The target is UPF0235 protein RF_1332.

Target sequence: MNKFYNYNSSSHQVLLNLKVKPNSKQNLISDFVIINNIPYLKLSIKATPEQGKANEEIINYLAKEWKLSRKDIEIIKGHTNSLKTILIKNIDEDYLNLIINSYIK

Starting binder sequence: GKAEYEANAAAVRKLKRAVYERIVEVKKIKQSGELPKDRLNALMKQIGAIRKALKKKEGEVKNADLRKQVKTLLKRLKGAEDDVKSLLAQ

Predicted complex (target, then binder):
Amino acid sequence: MNKFYNYNSSSHQVLLNLKVKPNSKQNLISDFVIINNIPYLKLSIKATPEQGKANEEIINYLAKEWKLSRKDIEIIKGHTNSLKTILIKNIDEDYLNLIINSYIK
Amino acid sequence: GKAEYEANAAAVRKLKRAVYERIVEVKKIKQSGELPKDRLNALMKQIGAIRKALKKKEGEVKNADLRKQVKTLLKRLKGAEDDVKSLLAQ
């Protein structure tokens, strides 16, 4: 139903694509961009890309912003790439929809 | 029993909606850049009432899945409360 993420109701997990800009002046989630028919949520992160600092800050920032446990967020693809995929565990679809719809224009 | 489970599940669904509505309102206030103190104080009172109801339900619910849902809602409500406190401190 929702084109912006891949939710698995049997496991209560979601795959979400991010387009990350490191070395930014602030941590900011903006909106979606479509790349090759795949939606990516744009995310600016203050940390530098070196030594996994940006990835750690991504997880910390999203956990705080979305009121999730850090242990429930994992980067599963694109560890060294601006285009990343995260797995979020232990999330109900109603809450996920509430979060994601706030970023759709 | 089944009737008790269904009553608890319905109560948890209502509390879930109340928590999520407060999270949305706090998010909107944060995005506005405004500091509406009367509304923020009202949110603190509403959050306190919802927390009290969730803690009471946490003590009553035996079903493991429902108890996990209540614990998750308490955690998310704490996050919303912290946001309101931070805004009030400005």

All structures and binding effects described here are computed predictions, not laboratory measurements.

## Trial 1: Position 79

Problem: What happens when the starting binder changes from G to S at position 79, in helix 3?

Solution: Predicted affinity decreases. G79 only grazes target K67, and the serine variant cannot be placed reliably on the target. There may be little room for a side chain here. The starting design remains the current lead.

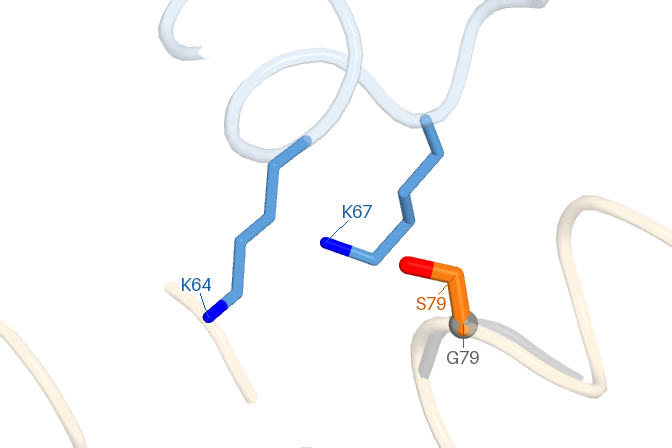
G to S at position 79 is overlaid on the earlier pose, with the old residue gray, the new one orange and target K64 and K67 blue. Only one of the repeated predictions is pictured each time, with dashes for its possible hydrogen bonds; the discussion ignores those that don't recur across predictions.

## Trial 2: Position 63

Problem: How does N to Q at position 63, in a binder loop, affect the design?

Solution: Predicted binding is essentially unchanged. Neither amide side chain makes lasting contact with the target, which probably explains why the extra length matters little. The mutation is not kept.

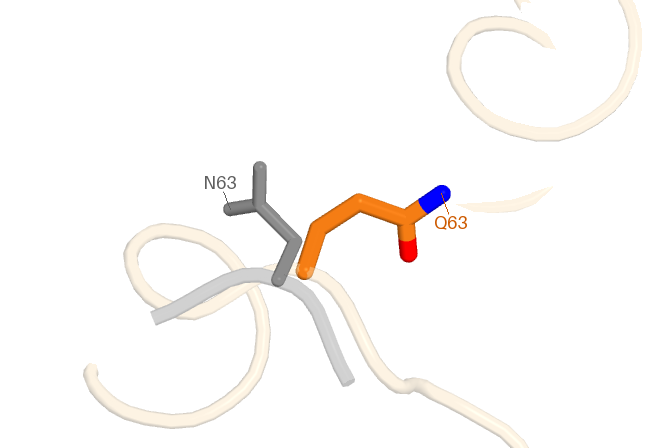
N to Q at position 63 is shown, with no target residue near enough to draw.

## Trial 3: Positions 16, 68, 76 and 83

Problem: What follows from K to I at position 16 in helix 1, plus K to D at position 68, R to L at position 76 and D to A at position 83 in helix 3?

Solution: The predicted effect is negative. In the current lead, binder K16, R76 and D83 form salt bridges with target D94, D92 and K67 respectively, and binder K68 hydrogen-bonds to target N90. The variant has no dependable binding arrangement and is dropped. Losing so much charge pairing is a plausible cause, though no mutation can be singled out.

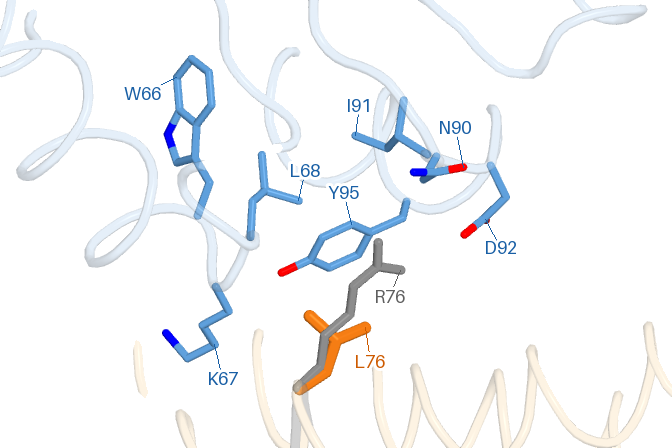
R to L at position 76 is overlaid on the earlier pose near target K67, D92 and Y95.

## Trial 4: Positions 20, 23, 27 and 76

Problem: What if helix 1 takes Y to F at position 20, I to V at position 23 and K to V at position 27, while helix 3 takes R to N at position 76?

Solution: Predicted binding is weaker. Binder Y20 hydrogen-bonds to target D92 and rests against Y95 and L98. Binder I23 brushes target K67 and Y95, and binder K27 lies against target S102. Removing both the Y20 hydroxyl and the R76 charge may leave target D92 without partners, but the variant's placement is too uncertain to tell. The current lead stands.

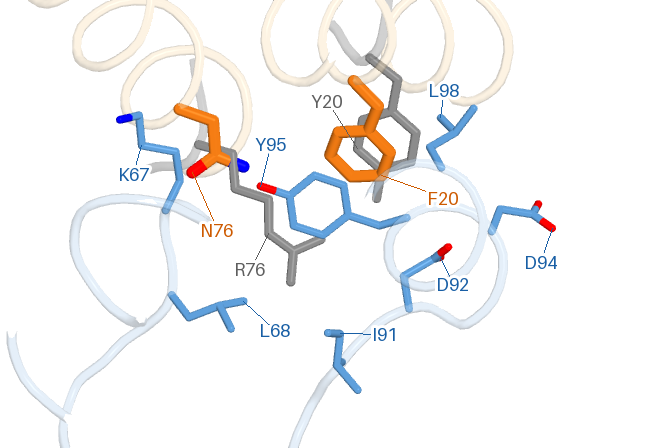
Y to F at position 20 and R to N at position 76 appear with target D92, Y95 and L98.

## Trial 5: Position 20

Problem: What does Y to M at position 20, in helix 1, do alone?

Solution: Predicted affinity decreases sharply, and no credible complex emerges. Methionine is hydrophobic but has neither a flat ring for target Y95 and L98 nor a hydroxyl for target D92. Tyrosine, which stays, seems to suit this site by supplying both.

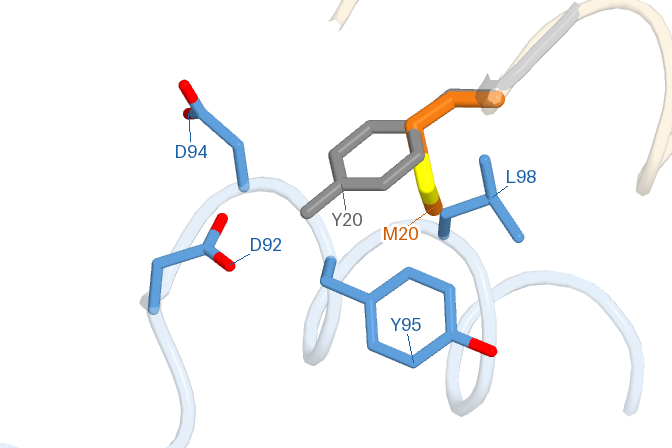
Y to M at position 20 is overlaid on the earlier pose beside target D92, Y95 and L98.

## Trial 6: Positions 20 and 30

Problem: How do Y to H at position 20 and K to L at position 30, both in helix 1, fare?

Solution: Predicted binding is much weaker, so neither is kept. Binder K30 only skims target E65, whereas Y20 is closely engaged. The new contacts cannot be established, but histidine's smaller, more polar ring may fail to span target D92 and L98. The leucine could also contribute.

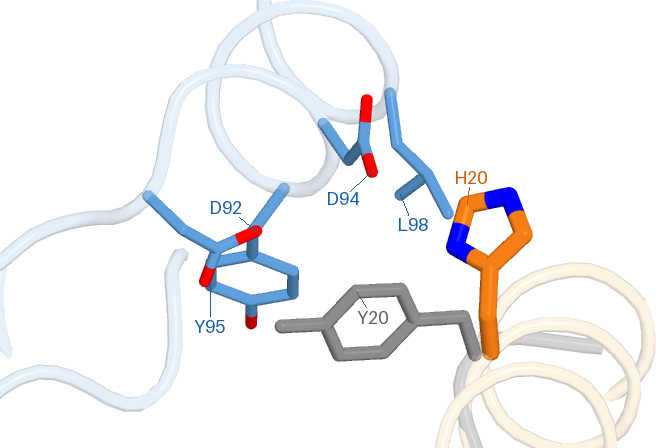
Y to H at position 20 is overlaid on the earlier pose beside target D92, Y95 and L98.

## Trial 7: Positions 31, 63, 73 and 76

Problem: What comes of Q to E at position 31 in helix 1, N to Q at position 63 in the loop, and L to A at position 73 and R to M at position 76 in helix 3?

Solution: Predicted affinity increases greatly, and all four mutations enter the current lead. Binder position 76 gives up its salt bridge with target D92, and the methionine nestles against target K67 and Y95. Binder E31 makes a new, faint contact with target Y103, while positions 63 and 73 stay out of the interface.

Elsewhere, binder K16 now pairs with target D92 and binder R17 leans on target L98. Binder K27 loses its packing against target S102, and binder K30 approaches the like charge of target K67. Flexible, nonpolar methionine may suit the target's lysine stem and tyrosine ring while K16 takes over the charge pairing, but the gain belongs to the whole set.

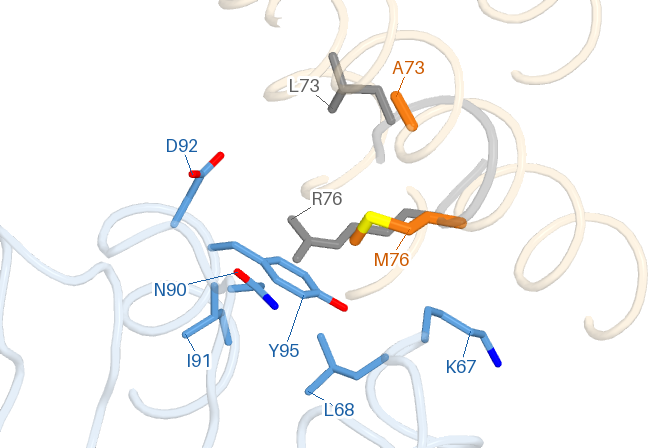
R to M at position 76 and L to A at position 73 appear with target K67, D92 and Y95.

## Trial 8: Positions 17 and 79

Problem: What is the effect of R to A at position 17 in helix 1 with G to D at position 79 in helix 3?

Solution: The predicted effect is strongly negative, and the variant, lacking a clear docking position, is dropped. Alanine is probably too short to replace binder R17 against target L98. Aspartate could in principle attract target K67, but this result and the serine in trial 1 are both consistent with tight space at position 79.

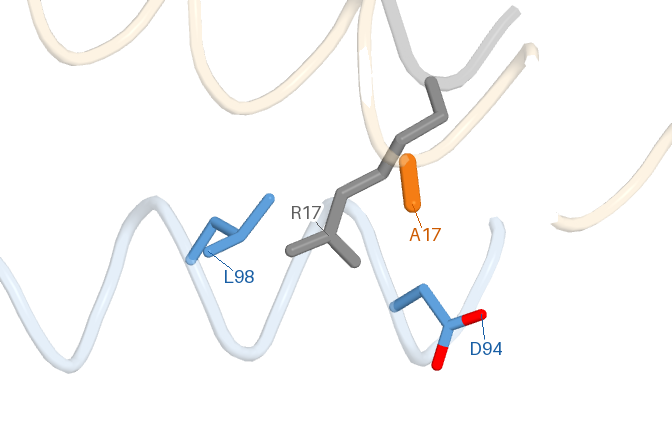
R to A at position 17 is shown with target D94 and L98.

## Trial 9: Positions 16 and 31

Problem: How does the design respond to K to N at position 16 and E to I at position 31, both in helix 1?

Solution: Predicted affinity decreases steeply, leaving the current lead in place. Short, neutral asparagine cannot reproduce the salt bridge from binder K16 to target D92, which may matter more than the light touch of binder E31 on target Y103. With paired mutations and no trustworthy complex, that remains an inference.

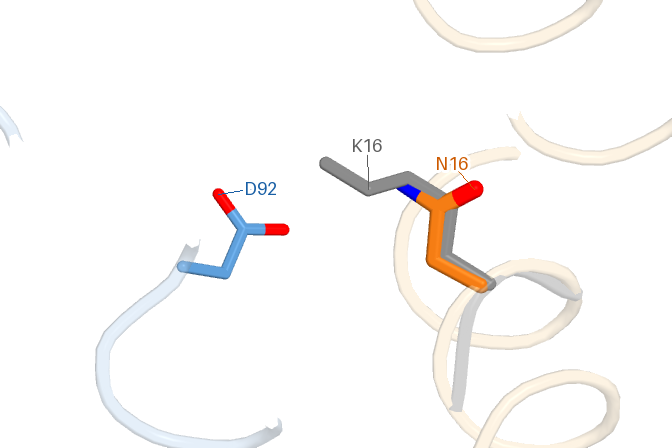
K to N at position 16 is overlaid on the earlier pose next to target D92.

## Trial 10: Position 27

Problem: What does K to I at position 27, in helix 1, change?

Solution: Predicted binding is stronger, and this becomes the current lead. Binder K27 hydrogen-bonds to target S102 and lies against Y103; isoleucine keeps only the Y103 contact. Nearby, binder V24, K28 and E31 settle against target I99, S102 and Y103 respectively. A compact hydrophobic side chain apparently seats this stretch of helix more snugly, outweighing the lost hydrogen bond.

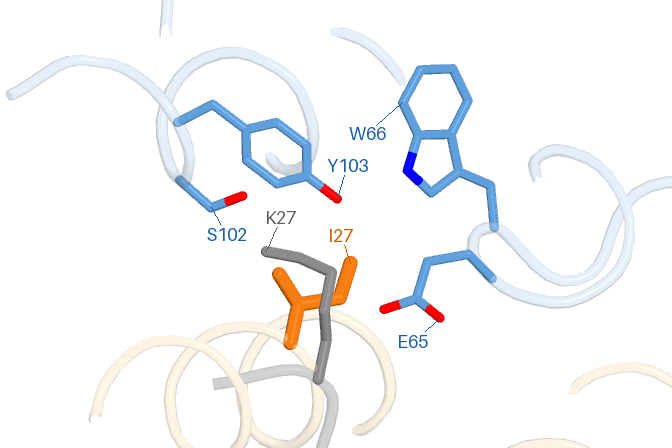
K to I at position 27 is shown with target E65, W66, S102 and Y103.

## Trial 11: Positions 23 and 24

Problem: What happens with I to R at position 23 and V to F at position 24, neighbors in helix 1?

Solution: Predicted binding is far weaker, and both are discarded. Binder I23 sits against target K67 and Y95, and binder V24 against target L98 and I99. The variant's orientation is unresolved, but arginine may repel target K67, and phenylalanine may overfill the valine's space.

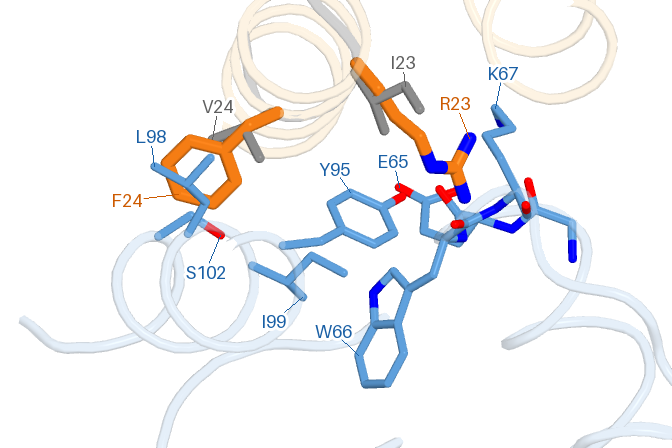
I to R at position 23 and V to F at position 24 are overlaid on the earlier pose near target K67, Y95, L98 and I99.

## Trial 12: Positions 20, 28, 30 and 31

Problem: What results from Y to F at position 20, K to E at position 28, K to R at position 30 and E to A at position 31, all in helix 1?

Solution: Predicted affinity decreases. Binder F20 still touches target D92 and Y95 but loses the hydrogen bond and the contact with target D94. Binder E28 scarcely reaches target S102, and binder A31 lets go of target Y103. Binder R30 retains lysine's salt bridge with target E65 and avoids the like charge of K67, but that seemingly cannot offset the losses. None is carried forward.

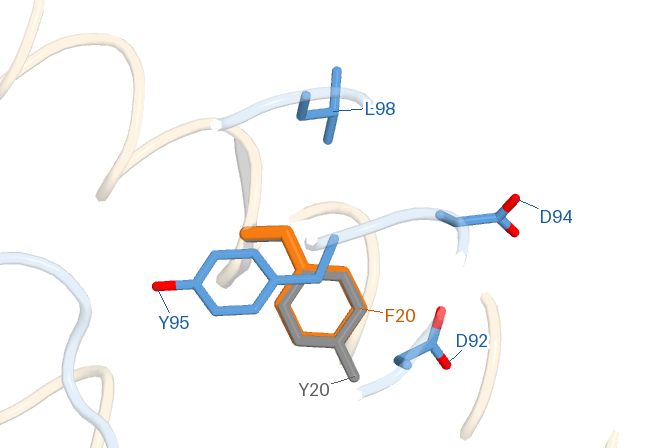
Y to F at position 20 is shown with target D92, D94, Y95 and L98.

## Trial 13: Positions 21 and 24

Problem: How do E to F at position 21 and V to Y at position 24, in helix 1, perform?

Solution: There is a large decrease in predicted affinity, so the current lead stays. Binder F21 engages target L98 more fully than glutamate does, and binder Y24 keeps target L98 while trading I99 for S102. Binder R17 loses its hold on target L98. The rings may crowd out a better fit, in line with trial 11, which also enlarges position 24.

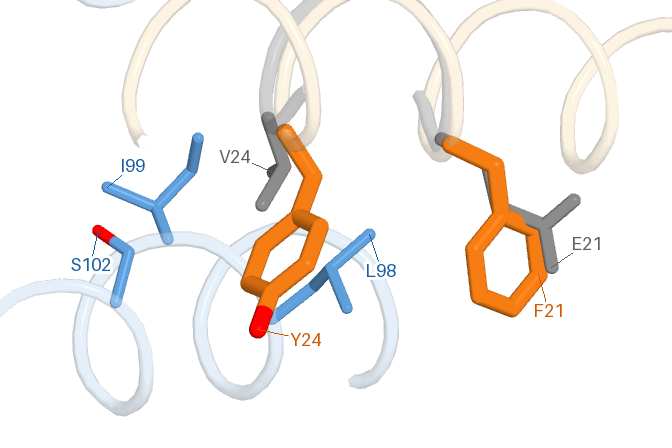
E to F at position 21 and V to Y at position 24 appear with target L98, I99 and S102.

## Trial 14: Positions 31 and 75

Problem: What follows from E to K at position 31 in helix 1 and K to R at position 75 in helix 3?

Solution: The predicted effect is positive, and both join the current lead. Binder K31 preserves the contact with target Y103 and adds a hydrogen bond to the backbone of target S102, where lysine can act as a donor and charged glutamate cannot. Either residue at position 75 merely grazes target S69. This points toward position 31, although neither mutation is tested alone.

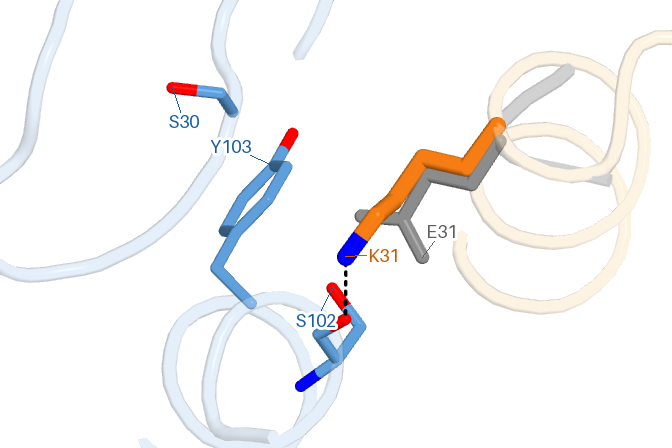
E to K at position 31 is shown with target S30, S102 and Y103.

## Trial 15: Positions 31 and 76

Problem: What if K to S at position 31 in helix 1 accompanies M to R at position 76 in helix 3?

Solution: Predicted binding is weaker, and neither is retained. The short serine loses lysine's contacts with target S102 and Y103. Binder R76 still lies along target K67 and gains a hydrogen bond to its backbone, but lacks methionine's contact with target Y95. Either loss could explain the decline.

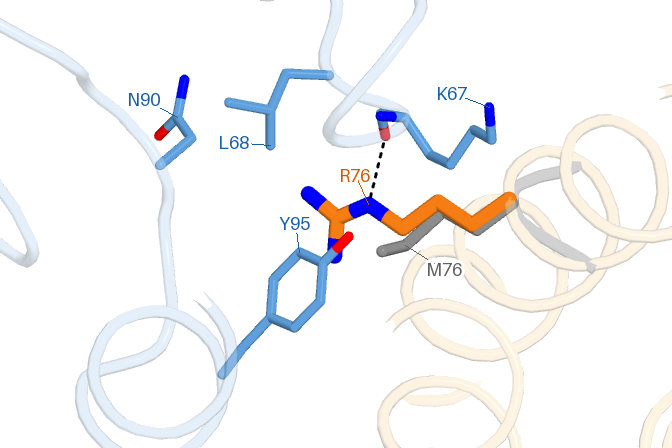
M to R at position 76 is shown with target K67, L68, N90 and Y95.

## Trial 16: Positions 20, 27, 31 and 80

Problem: What comes of Y to Q at position 20, I to P at position 27 and K to L at position 31 in helix 1, plus A to Y at position 80 in helix 3?

Solution: The predicted effect is heavily negative, and the set is dropped. Binder Q20 holds only target Y95, which binder I23 no longer lies against. Binder P27 just skims target E65 and Y103, and binder L31 exchanges its S102 and Y103 partners for glancing contacts with target L28 and I29. Position 80 remains at the fringe of target K67. The lost hydrogen bonds and proline's tendency to distort helices may both contribute.

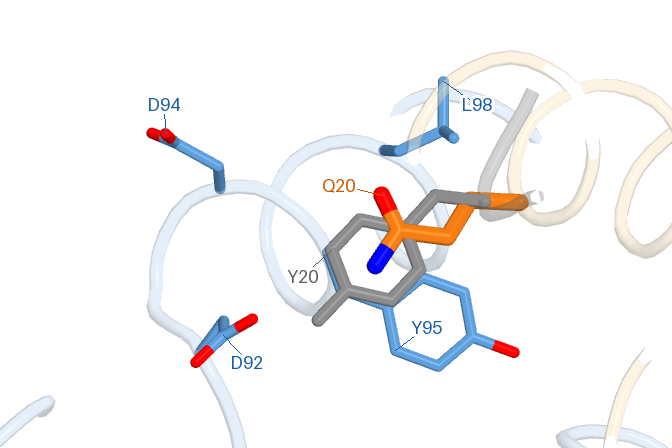
Y to Q at position 20 is shown with target D92, D94, Y95 and L98.

## Trial 17: Positions 10 and 37

Problem: How do A to E at position 10 in helix 1 and K to R at position 37 in helix 2 affect the design?

Solution: Predicted affinity stays about level. Neither position consistently touches the target before or after, which likely explains the result, and neither mutation is kept.

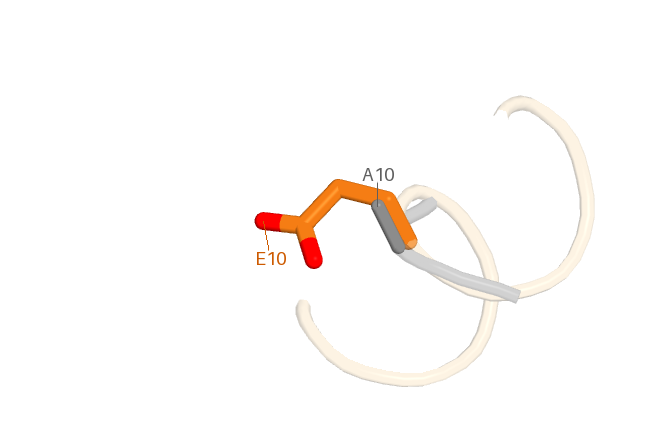
A to E at position 10 is shown, with no target residue near enough to draw.

## The best design

The trial 14 variant ranks highest, with much stronger predicted binding than the start. It differs from the start in carrying I27, K31, Q63, A73, R75 and M76.

Final binder sequence: GKAEYEANAAAVRKLKRAVYERIVEVIKIKKSGELPKDRLNALMKQIGAIRKALKKKEGEVKQADLRKQVKTALRMLKGAEDDVKSLLAQ

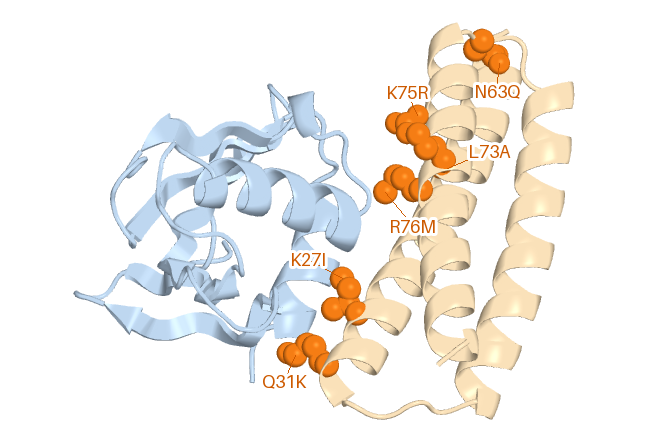
The whole final complex shows the target in pale blue and the binder in pale orange, with side chains that differ from the start as orange spheres.

## What this target wants from a binder

The predictions favor a binder whose helix 1 lays hydrophobic side chains along target Y95, L98, I99 and Y103. Binder Y20 is central, offering a ring to target Y95 and a hydroxyl to target D92, and every variant replacing it fares worse. Compact aliphatic residues at positions 23, 24 and 27 extend this surface, with isoleucine at 27 supported by a single mutation. From helix 3, M76 covers target K67 and Y95.

Around this patch, the favored design uses charged side chains. Binder K16, K30 and D83 pair with target D92, E65 and K67 respectively. Binder R17 and K28 rest on target L98 and S102, and binder K31 reaches the backbone of target S102.

The predictions disfavor serine in place of binder G79. On the less direct evidence of combined mutations, they also argue against aspartate at 79, aromatic bulk at 24, arginine at 23 or 76, proline at 27, and shorter side chains at 16, 17 or 31.